# Reading a nanobody interface on a YueH-like protein

The target, a YueH-like protein from Paenibacillaceae: MNVTIIHAEMTQDPEKGYKGSVQFEVEGHKQPYEIILQLTSIRGTTWDYSLHFAKESGSEEQINAVEKAIEEDDDLFDDLIDAAAATLPEDEEA

The starting binder, a nanobody: QVQLQESGGGLVQPGGSLRLSCAASGTPSIGLYMGWYRQAPGKERELVASIRYRDTTNYAESVEGRFTISRDNVKNTLYLQMNSLKPEDTAMYYCRDIISGSWGQGTQVTVSS

Modelled complex:
């Protein structure tokens, strides 16, 4: 499954954790997607996600295939988190 | 800001083992992207091992099968288990929070007879 990142962002809240958004296309699919990524506990260890069409509704069969790929392919999921996390500010060495 | 402190380095004979630890503080480092790097004298700092959000790992070819990266998110600690050490593994080893870009101060590993 070949994905292309359209837009990515992530914000950090010291008490509420991390929340990210990635908009992406999948080669051969009718419509782009958006995944919302969340690490909801300041001590949590599991990323939650929700997947939906980014703009117009597309094929339900296709979005179900994307969801299955995200659940079964840890590298795909981690790549999506990476895209969002790369937008966070970096610490400066003092 | 994240603060990183490595420990566990030392002098060891070839074939021996060491376990490096990296304690993280200042920012919750839970489910994040972390790595171990090393730098030998006169060489560039190189990635040795990394671990991502769902525990997907990556290793430099020179250490695969001998080194194991892991973490304890409760203790907010990253580990590098180094087995079958060779003289070419001699280097300063650094822990890095890859998302923030922060580095630890390093811990020396020396493999010599």
């Amino acid at each position: 499954m070949n994905v292309t990142i359209i837009h990515a962002e992530m914000t950090q809240d010291p008490e509420k954790g991390y929340k990210g958004s990635v908009q992406f296309e999948v080669e051969g699919h009718k419509q782009p997607y958006e995944i919302i990524l969340q690490l909801t506990s300041i001590r949590g260890t599991t990323w939650d996600y929700s997947l939906h069409f980014a703009k117009e509704s597309g094929s339900e069969e296709q979005i179900n295939a994307v969801e299955k790929a995200i659940e079964e392919d840890d590298d795909l999921f981690d790549d999506l988190i990476d895209a969002a996390a790369a937008t966070l500010p970096e610490d400066e060495e003092a | 800001q994240v603060q990183l402190q490595e420990s566990g380095g030392g002098l060891v004979q070839p074939g021996g083992s060491l376990r490096l630890s990296c304690a993280a503080s200042g920012t919750p480092s839970i489910g994040l992207y972390m790595g171990w790097y090393r730098q030998a004298p006169g060489k560039e700092r190189e990635l040795v091992a990394s671990i991502r959000y769902r525990d997907t790992t990556n290793y430099a070819e020179s250490v695969e099968g001998r080194f194991t990266i892991s973490r304890d998110n409760v203790k907010n600690t990253l580990y590098l288990q180094m087995n079958s050490l060779k003289p070419e593994d001699t280097a300063m080893y650094y822990c890095r929070d890859i998302i923030s870009g922060s580095w630890g101060q390093g811990t020396q590993v020396t493999v010599s007879s």

The target site combined an acidic helical face (D74, D75, D78, D79, D82), hydrophobic residues (Y18, W47, F77, I81, A85) and neighboring loops. Numbering is sequential along each chain rather than by an antibody scheme, placing binder positions 27–33 in CDR1, 52–58 in CDR2 and 99–102 in CDR3.

All structures were computed, and every binding outcome is a prediction drawn from a modeled interface, not a measurement. Each round altered the baseline, the best design up to that point.

## Round 1: R to K at position 52, T to L at 56, I to F at 99, S to D at 100

Binder R52 formed salt bridges with target D75, D79 and D82. Binder T56 and S100 hydrogen-bonded to target D78 and D91 respectively, and binder I99 lay against target A85.

The model suggested that these substitutions left affinity lower than before. No reliable pose emerged, so the cause remained unclear.

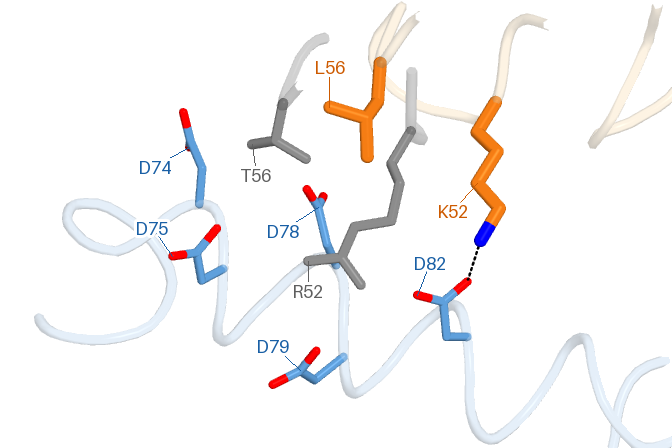
R to K at 52 and T to L at 56 near target D75, D78 and D82, with old side chains gray, new ones orange and target residues blue. Throughout, dashed lines are the polar contacts of just the one model drawn; the text goes by what most predictions agree on, which may be fewer bonds.

## Round 2: P to R at position 28, Y to L at 53, I to S at 99, S to I at 100

Binder P28 grazed target Y18, while binder Y53 packed against target W47, D78, I81 and D82. Binder I99 and S100 met target A85 and D91.

Placed in the baseline, this set shifted predicted binding unfavorably. The complex could not be modeled with confidence, and no single substitution could be blamed.

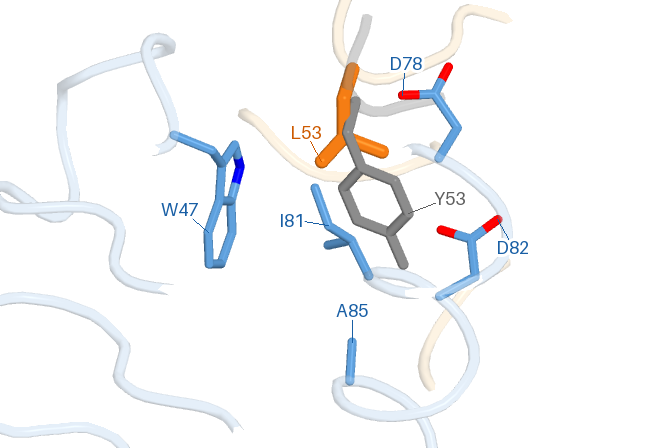
Y to L at 53, with target W47, I81 and D82.

## Round 3: T to S at position 27, Y to F at 33 and 53, S to G at 102

Binder T27 brushed target Q12. Both binder tyrosines contacted target D82, and binder S102 hydrogen-bonded to target D91.

Predicted affinity decreased relative to the baseline, with no dependable pose. Removing hydroxyls may have cost hydrogen bonds.

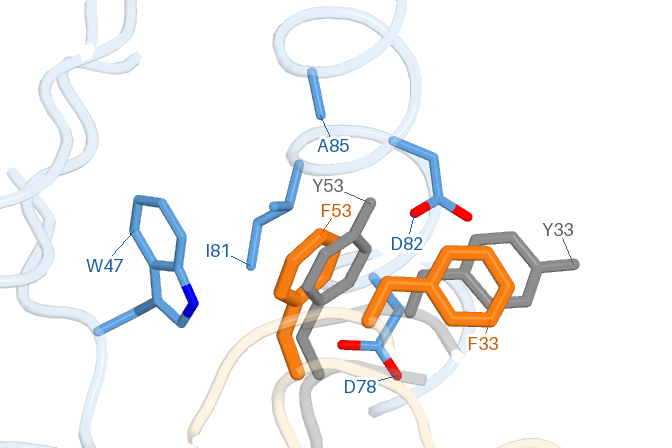
Y to F at 33 and 53, with target W47 and D82.

## Round 4: G to D at position 31, Y to L at 33, Y to N at 53, S to T at 102

Binder G31 lightly touched target W47, the tyrosines met target D82, and binder S102 bonded to target D91.

The model put affinity lower than before and gave no trustworthy pose. Lost aromatic packing or added negative charge could have contributed. The starting design remained the baseline.

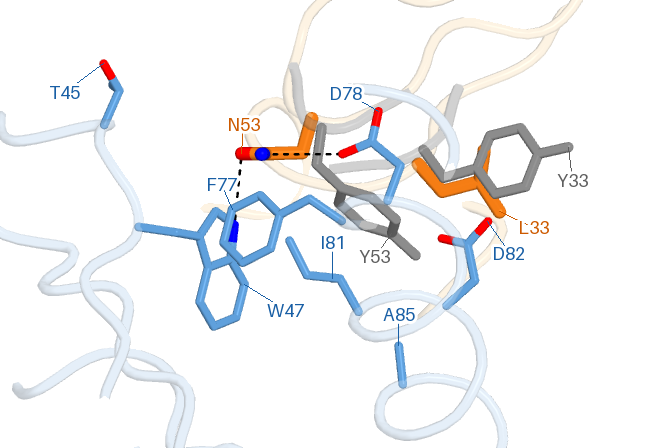
Y to N at 53 and Y to L at 33, with target W47, F77 and D82.

## Round 5: S to F at position 29, S to T at 100

Binder S29 had no stable partner, and binder S100 shared a backbone hydrogen bond with target D91.

The pair shifted predicted binding favorably and was carried forward. Neither new residue held a lasting contact, but the pose moved. Binder L32 reached target I81, and binder R52 bonded to the target D78 backbone. Binder Y53 exchanged its hydrogen bond with target D82 for one with the W47 backbone. The benefit probably came from this reseating.

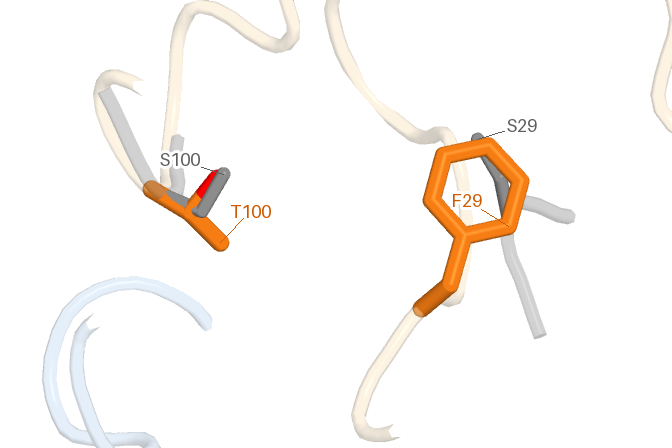
S to T at 100 and S to F at 29, with the old binder laid onto the new pose.

## Round 6: I to L at position 30

Binder I30 now rested against target Y18.

Computed affinity increased over the baseline, and the substitution was kept. L30 packed against both target Y18 and W47, while binder Q1 gained a backbone hydrogen bond to target D91. Leucine branches farther from the backbone than isoleucine, which may have fitted these rings better.

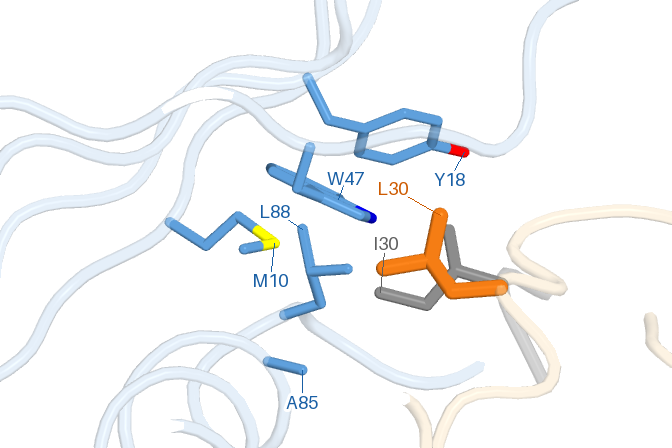
I to L at 30, with target Y18 and W47.

## Round 7: Y to F at position 53

Binder Y53 packed against target W47 and F77 and hydrogen-bonded to the W47 backbone.

The model suggested far lower affinity than before and found no convincing pose. Only a hydroxyl had been removed, implying that its hydrogen bond helped anchor the ring.

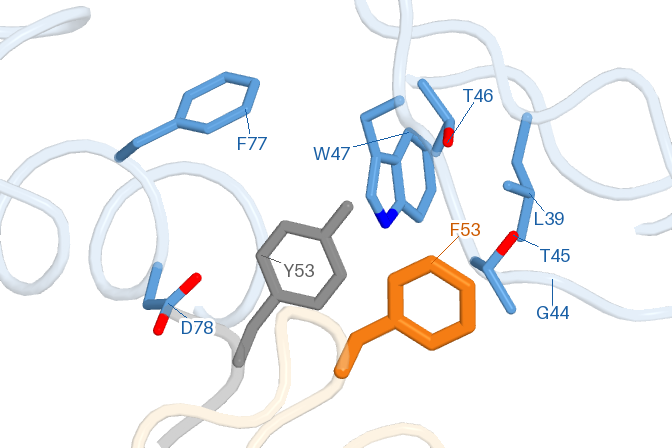
Y to F at 53, with target W47 and F77.

## Round 8: R to K at position 52

Binder R52 paired with target D75, D79 and D82 and bonded to the D78 backbone.

Lysine here shifted predicted binding very unfavorably, leaving the pose uncertain. Charge alone seemed insufficient: arginine's broad guanidinium group can engage several acceptors in a geometry that lysine's amine cannot copy.

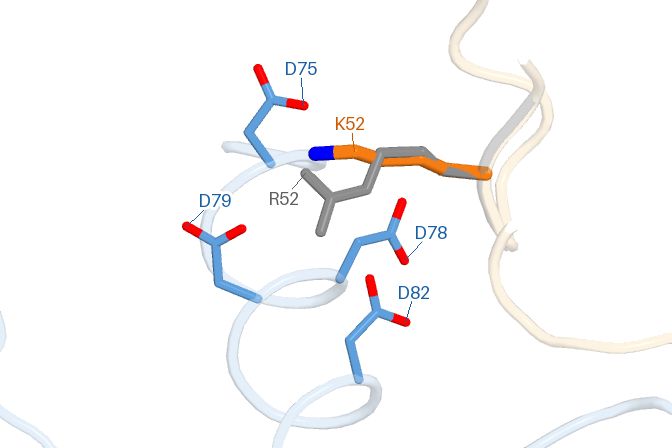
R to K at 52 on the earlier design's pose, with target D75, D79 and D82.

## Round 9: R to Y at position 52

Binder R52 again started among the target's aspartates.

Predicted affinity fell steeply from the baseline, without a reliable pose. Tyrosine offered bulk and a hydroxyl, but presumably could not replace the salt bridges.

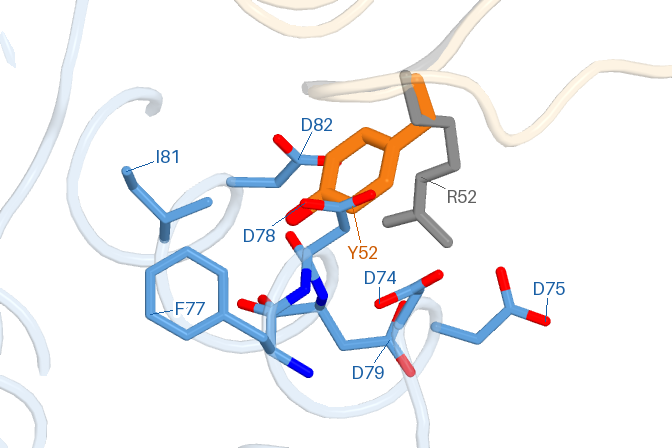
R to Y at 52 on the earlier design's pose, with target D75, D79 and D82.

## Round 10: P to G at position 28, Y to R at 33, D to G at 55, I to A at 99

Binder P28 packed against target Y18, binder Y33 against target D82, and binder I99 against target D82, A85 and A86. Binder D55 had no regular partner.

The model placed affinity higher than before, and the whole set entered the baseline. Binder R33 formed a salt bridge with target D82, while the small new residues made only glancing contacts. Binder L30 gained a backbone hydrogen bond to target W47, and binder T56 bonded to target D75, though binder Q1 released target D91. Adding positive charge and removing negative charge plausibly suited this acidic face, but no substitution was isolated.

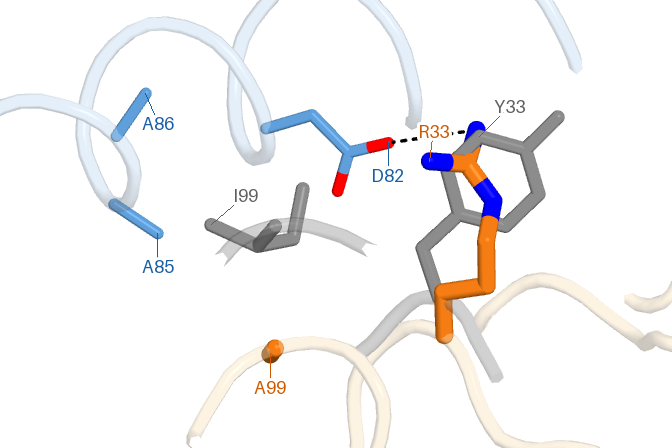
I to A at 99 and Y to R at 33, with target D82, A85 and A86.

## Round 11: F to M at position 29, G to A at 31, R to K at 54, G to E at 101

Binder F29 and G31 skimmed target T45, and binder G101 was free. Binder R54 formed a salt bridge with target D74, bonded to the I70 backbone and packed against F77 and D78.

Together these shifted predicted binding strongly for the worse, and no credible pose remained. Disturbing the R54 network was one possible cause.

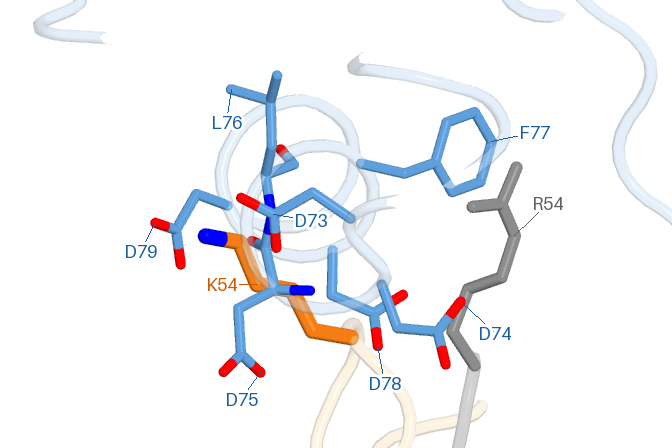
R to K at 54 on the earlier design's pose, with target D74, F77 and D78.

## Round 12: G to I at position 28, F to S at 29, N to K at 58, T to R at 100

Binder G28, F29 and T100 lightly touched target Y18, T45 and D91 respectively. Binder N58 had no steady partner.

Against the baseline, computed affinity decreased sharply. Binder K58 and R100 formed salt bridges with target D75 and D91, and binder S29 reached target Y18. However, the pose moved, and binder L30 lost target Y18 and W47. The new charge pairs apparently could not compensate.

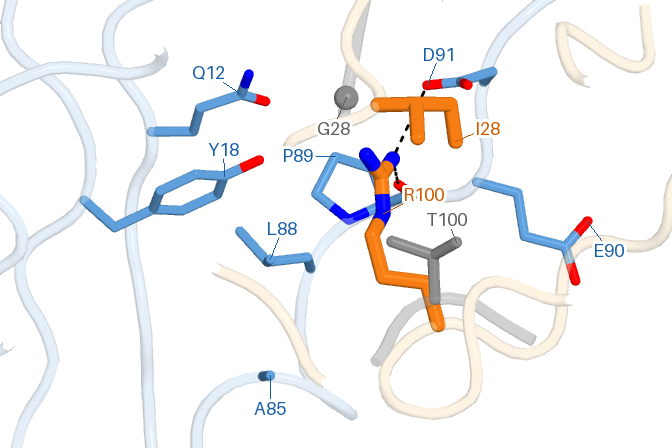
T to R at 100 and G to I at 28, with target Y18, L88 and D91 and the old binder laid onto the new pose.

## Round 13: G to L at position 28, Y to M at 53, A to S at 99, G to H at 101

Binder Y53 held target W47 and F77. Binder G28 and A99 grazed target Y18 and E90, and binder G101 was unengaged.

The model suggested much lower affinity and could not settle on a pose. Methionine lacks tyrosine's ring and hydroxyl, a plausible but unisolated cause.

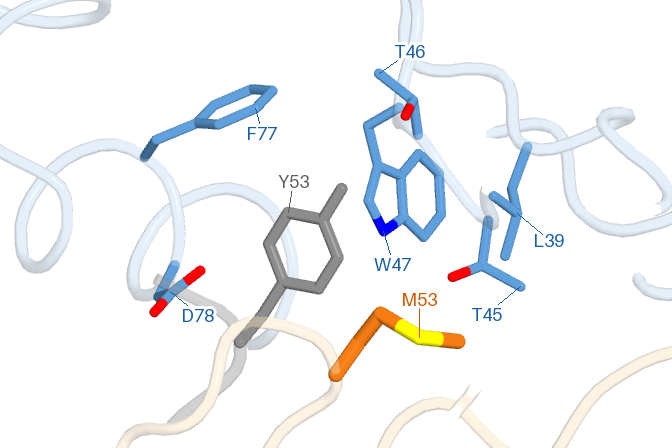
Y to M at 53, with target W47 and F77.

## Round 14: L to F at position 32

Binder L32 packed against target W47 and I81.

In the baseline, phenylalanine shifted predicted binding very unfavorably. F32 additionally reached target M10 and A85, but binder L30 lost its packing and backbone bond with target W47. The larger ring probably crowded its neighbor out.

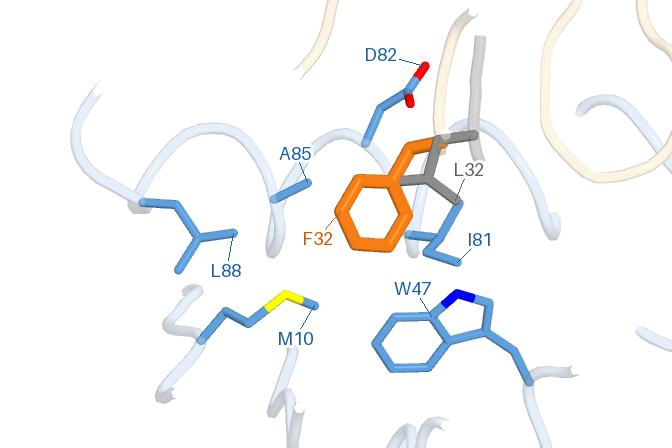
L to F at 32, with target M10, W47, I81 and A85.

## Round 15: G to R at position 28, Y to S at 53, T to V at 56, T to Q at 100

Binder Y53 and T56 hydrogen-bonded to target W47 and D75. Binder G28 and T100 brushed target Y18 and D91.

Predicted affinity dropped far below the baseline. Binder S53 bonded to target D78 instead, binder V56 lay against target D74, and binder R52 lost its salt bridges to target D79 and D82. Losing the tyrosine anchor may have unsettled CDR2.

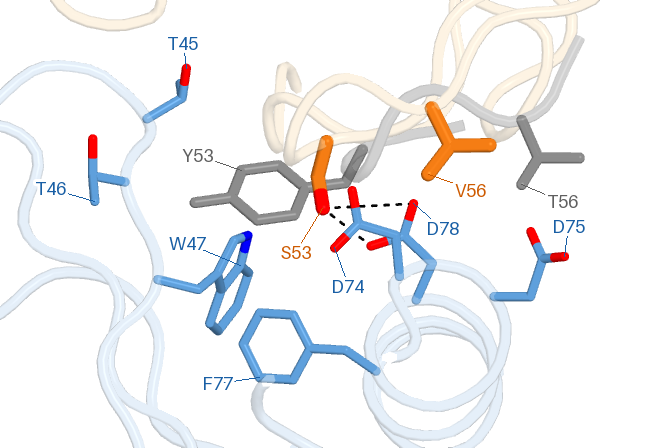
Y to S at 53 and T to V at 56, with target W47, D74 and D78.

## Round 16: A to Y at position 99, T to L at 100

Binder A99 and T100 made only slight contact around target E90.

The model left affinity lower than before. Binder Y99 bonded to target D82 and packed against A85 and A86, while binder L100 remained peripheral. Binder L30 lost its backbone bond to target W47, perhaps outweighing these gains.

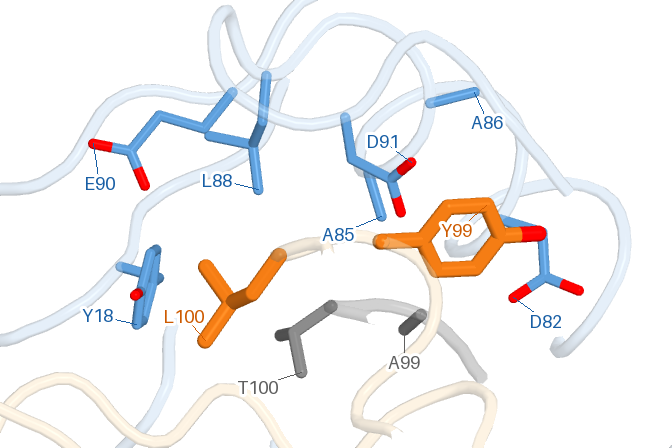
A to Y at 99 and T to L at 100, with target D82, A85 and E90.

## Round 17: L to M at position 30, R to N at 54

Binder L30 engaged target Y18 and W47, and binder R54 paired with target D74.

The pair shifted predicted binding heavily for the worse, with no reliable pose. Short, neutral asparagine cannot form a salt bridge, though methionine may also have mattered.

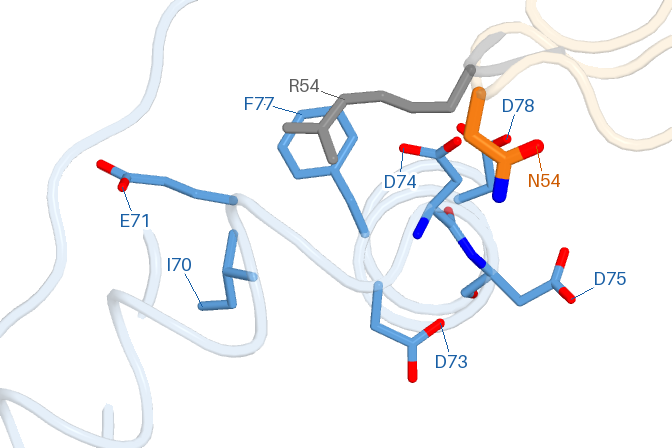
R to N at 54 on the earlier design's pose, with target I70, D74 and F77.

## Round 18: R to K at position 52, T to R at 56, A to R at 99, T to S at 100

Binder R52 bridged target D75, D79 and D82, and binder T56 bonded to target D75. Binder A99 and T100 skimmed target E90.

Computed affinity decreased greatly from the baseline. Binder R56 paired with target D75, but binder K52 merely packed against target D78. Extra positive charge seemingly could not replace the R52 network.

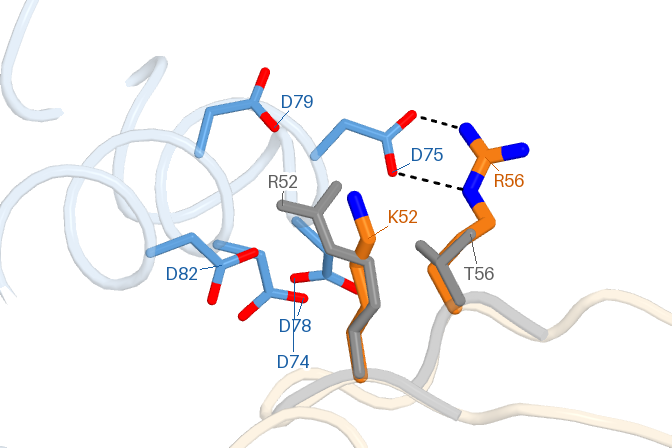
R to K at 52 and T to R at 56, with target D75, D78 and D82.

## Round 19: L to D at position 30

Binder L30 packed against target Y18 and W47, its backbone bonding to W47.

The model suggested affinity far lower than before. D30 kept the backbone bond and the Y18 contact but lost packing against target W47. A carboxylate probably suited this aromatic patch poorly.

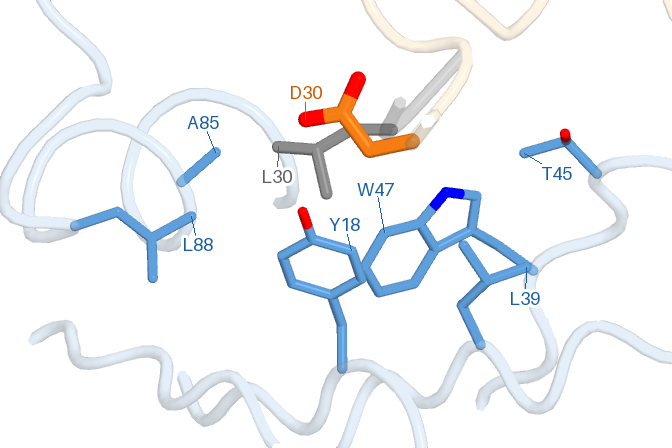
L to D at 30, with target Y18 and W47.

## The resulting design and what the target wants

The best design came from round 10 and retained the substitutions of rounds 5 and 6: QVQLQESGGGLVQPGGSLRLSCAASGTGFLGLRMGWYRQAPGKERELVASIRYRGTTNYAESVEGRFTISRDNVKNTLYLQMNSLKPEDTAMYYCRDIATGSWGQGTQVTVSS

Its modeled interface was confident, and its predicted binding was far better than the starting design's.

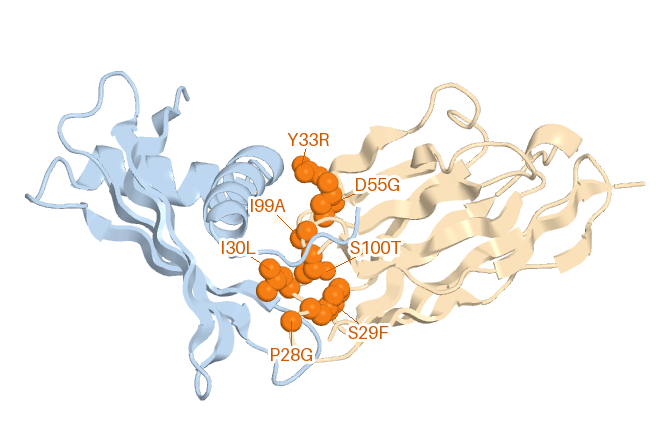
The final complex, with the target pale blue, the binder pale orange and side chains differing from the start as orange spheres.

The predictions favored arginine at binder position 52, facing target D75, D79 and D82, and tyrosine at 53, against target W47 and F77. They also favored leucines at binder positions 30 and 32, covering target Y18, W47 and I81. Single substitutions supported each of these choices.

Binder R33, R54 and T56 suited target D82, D74 and D75 respectively, although they were changed only in combinations. Binder framework residues N73 and N76 added hydrogen bonds to target T45.

The predictions argued against lysine or tyrosine at binder position 52, losing the hydroxyl at 53, an acid at 30 and a bulky ring at 32. New contacts elsewhere did not pay when they came at the expense of the arginine network or the hold on target W47.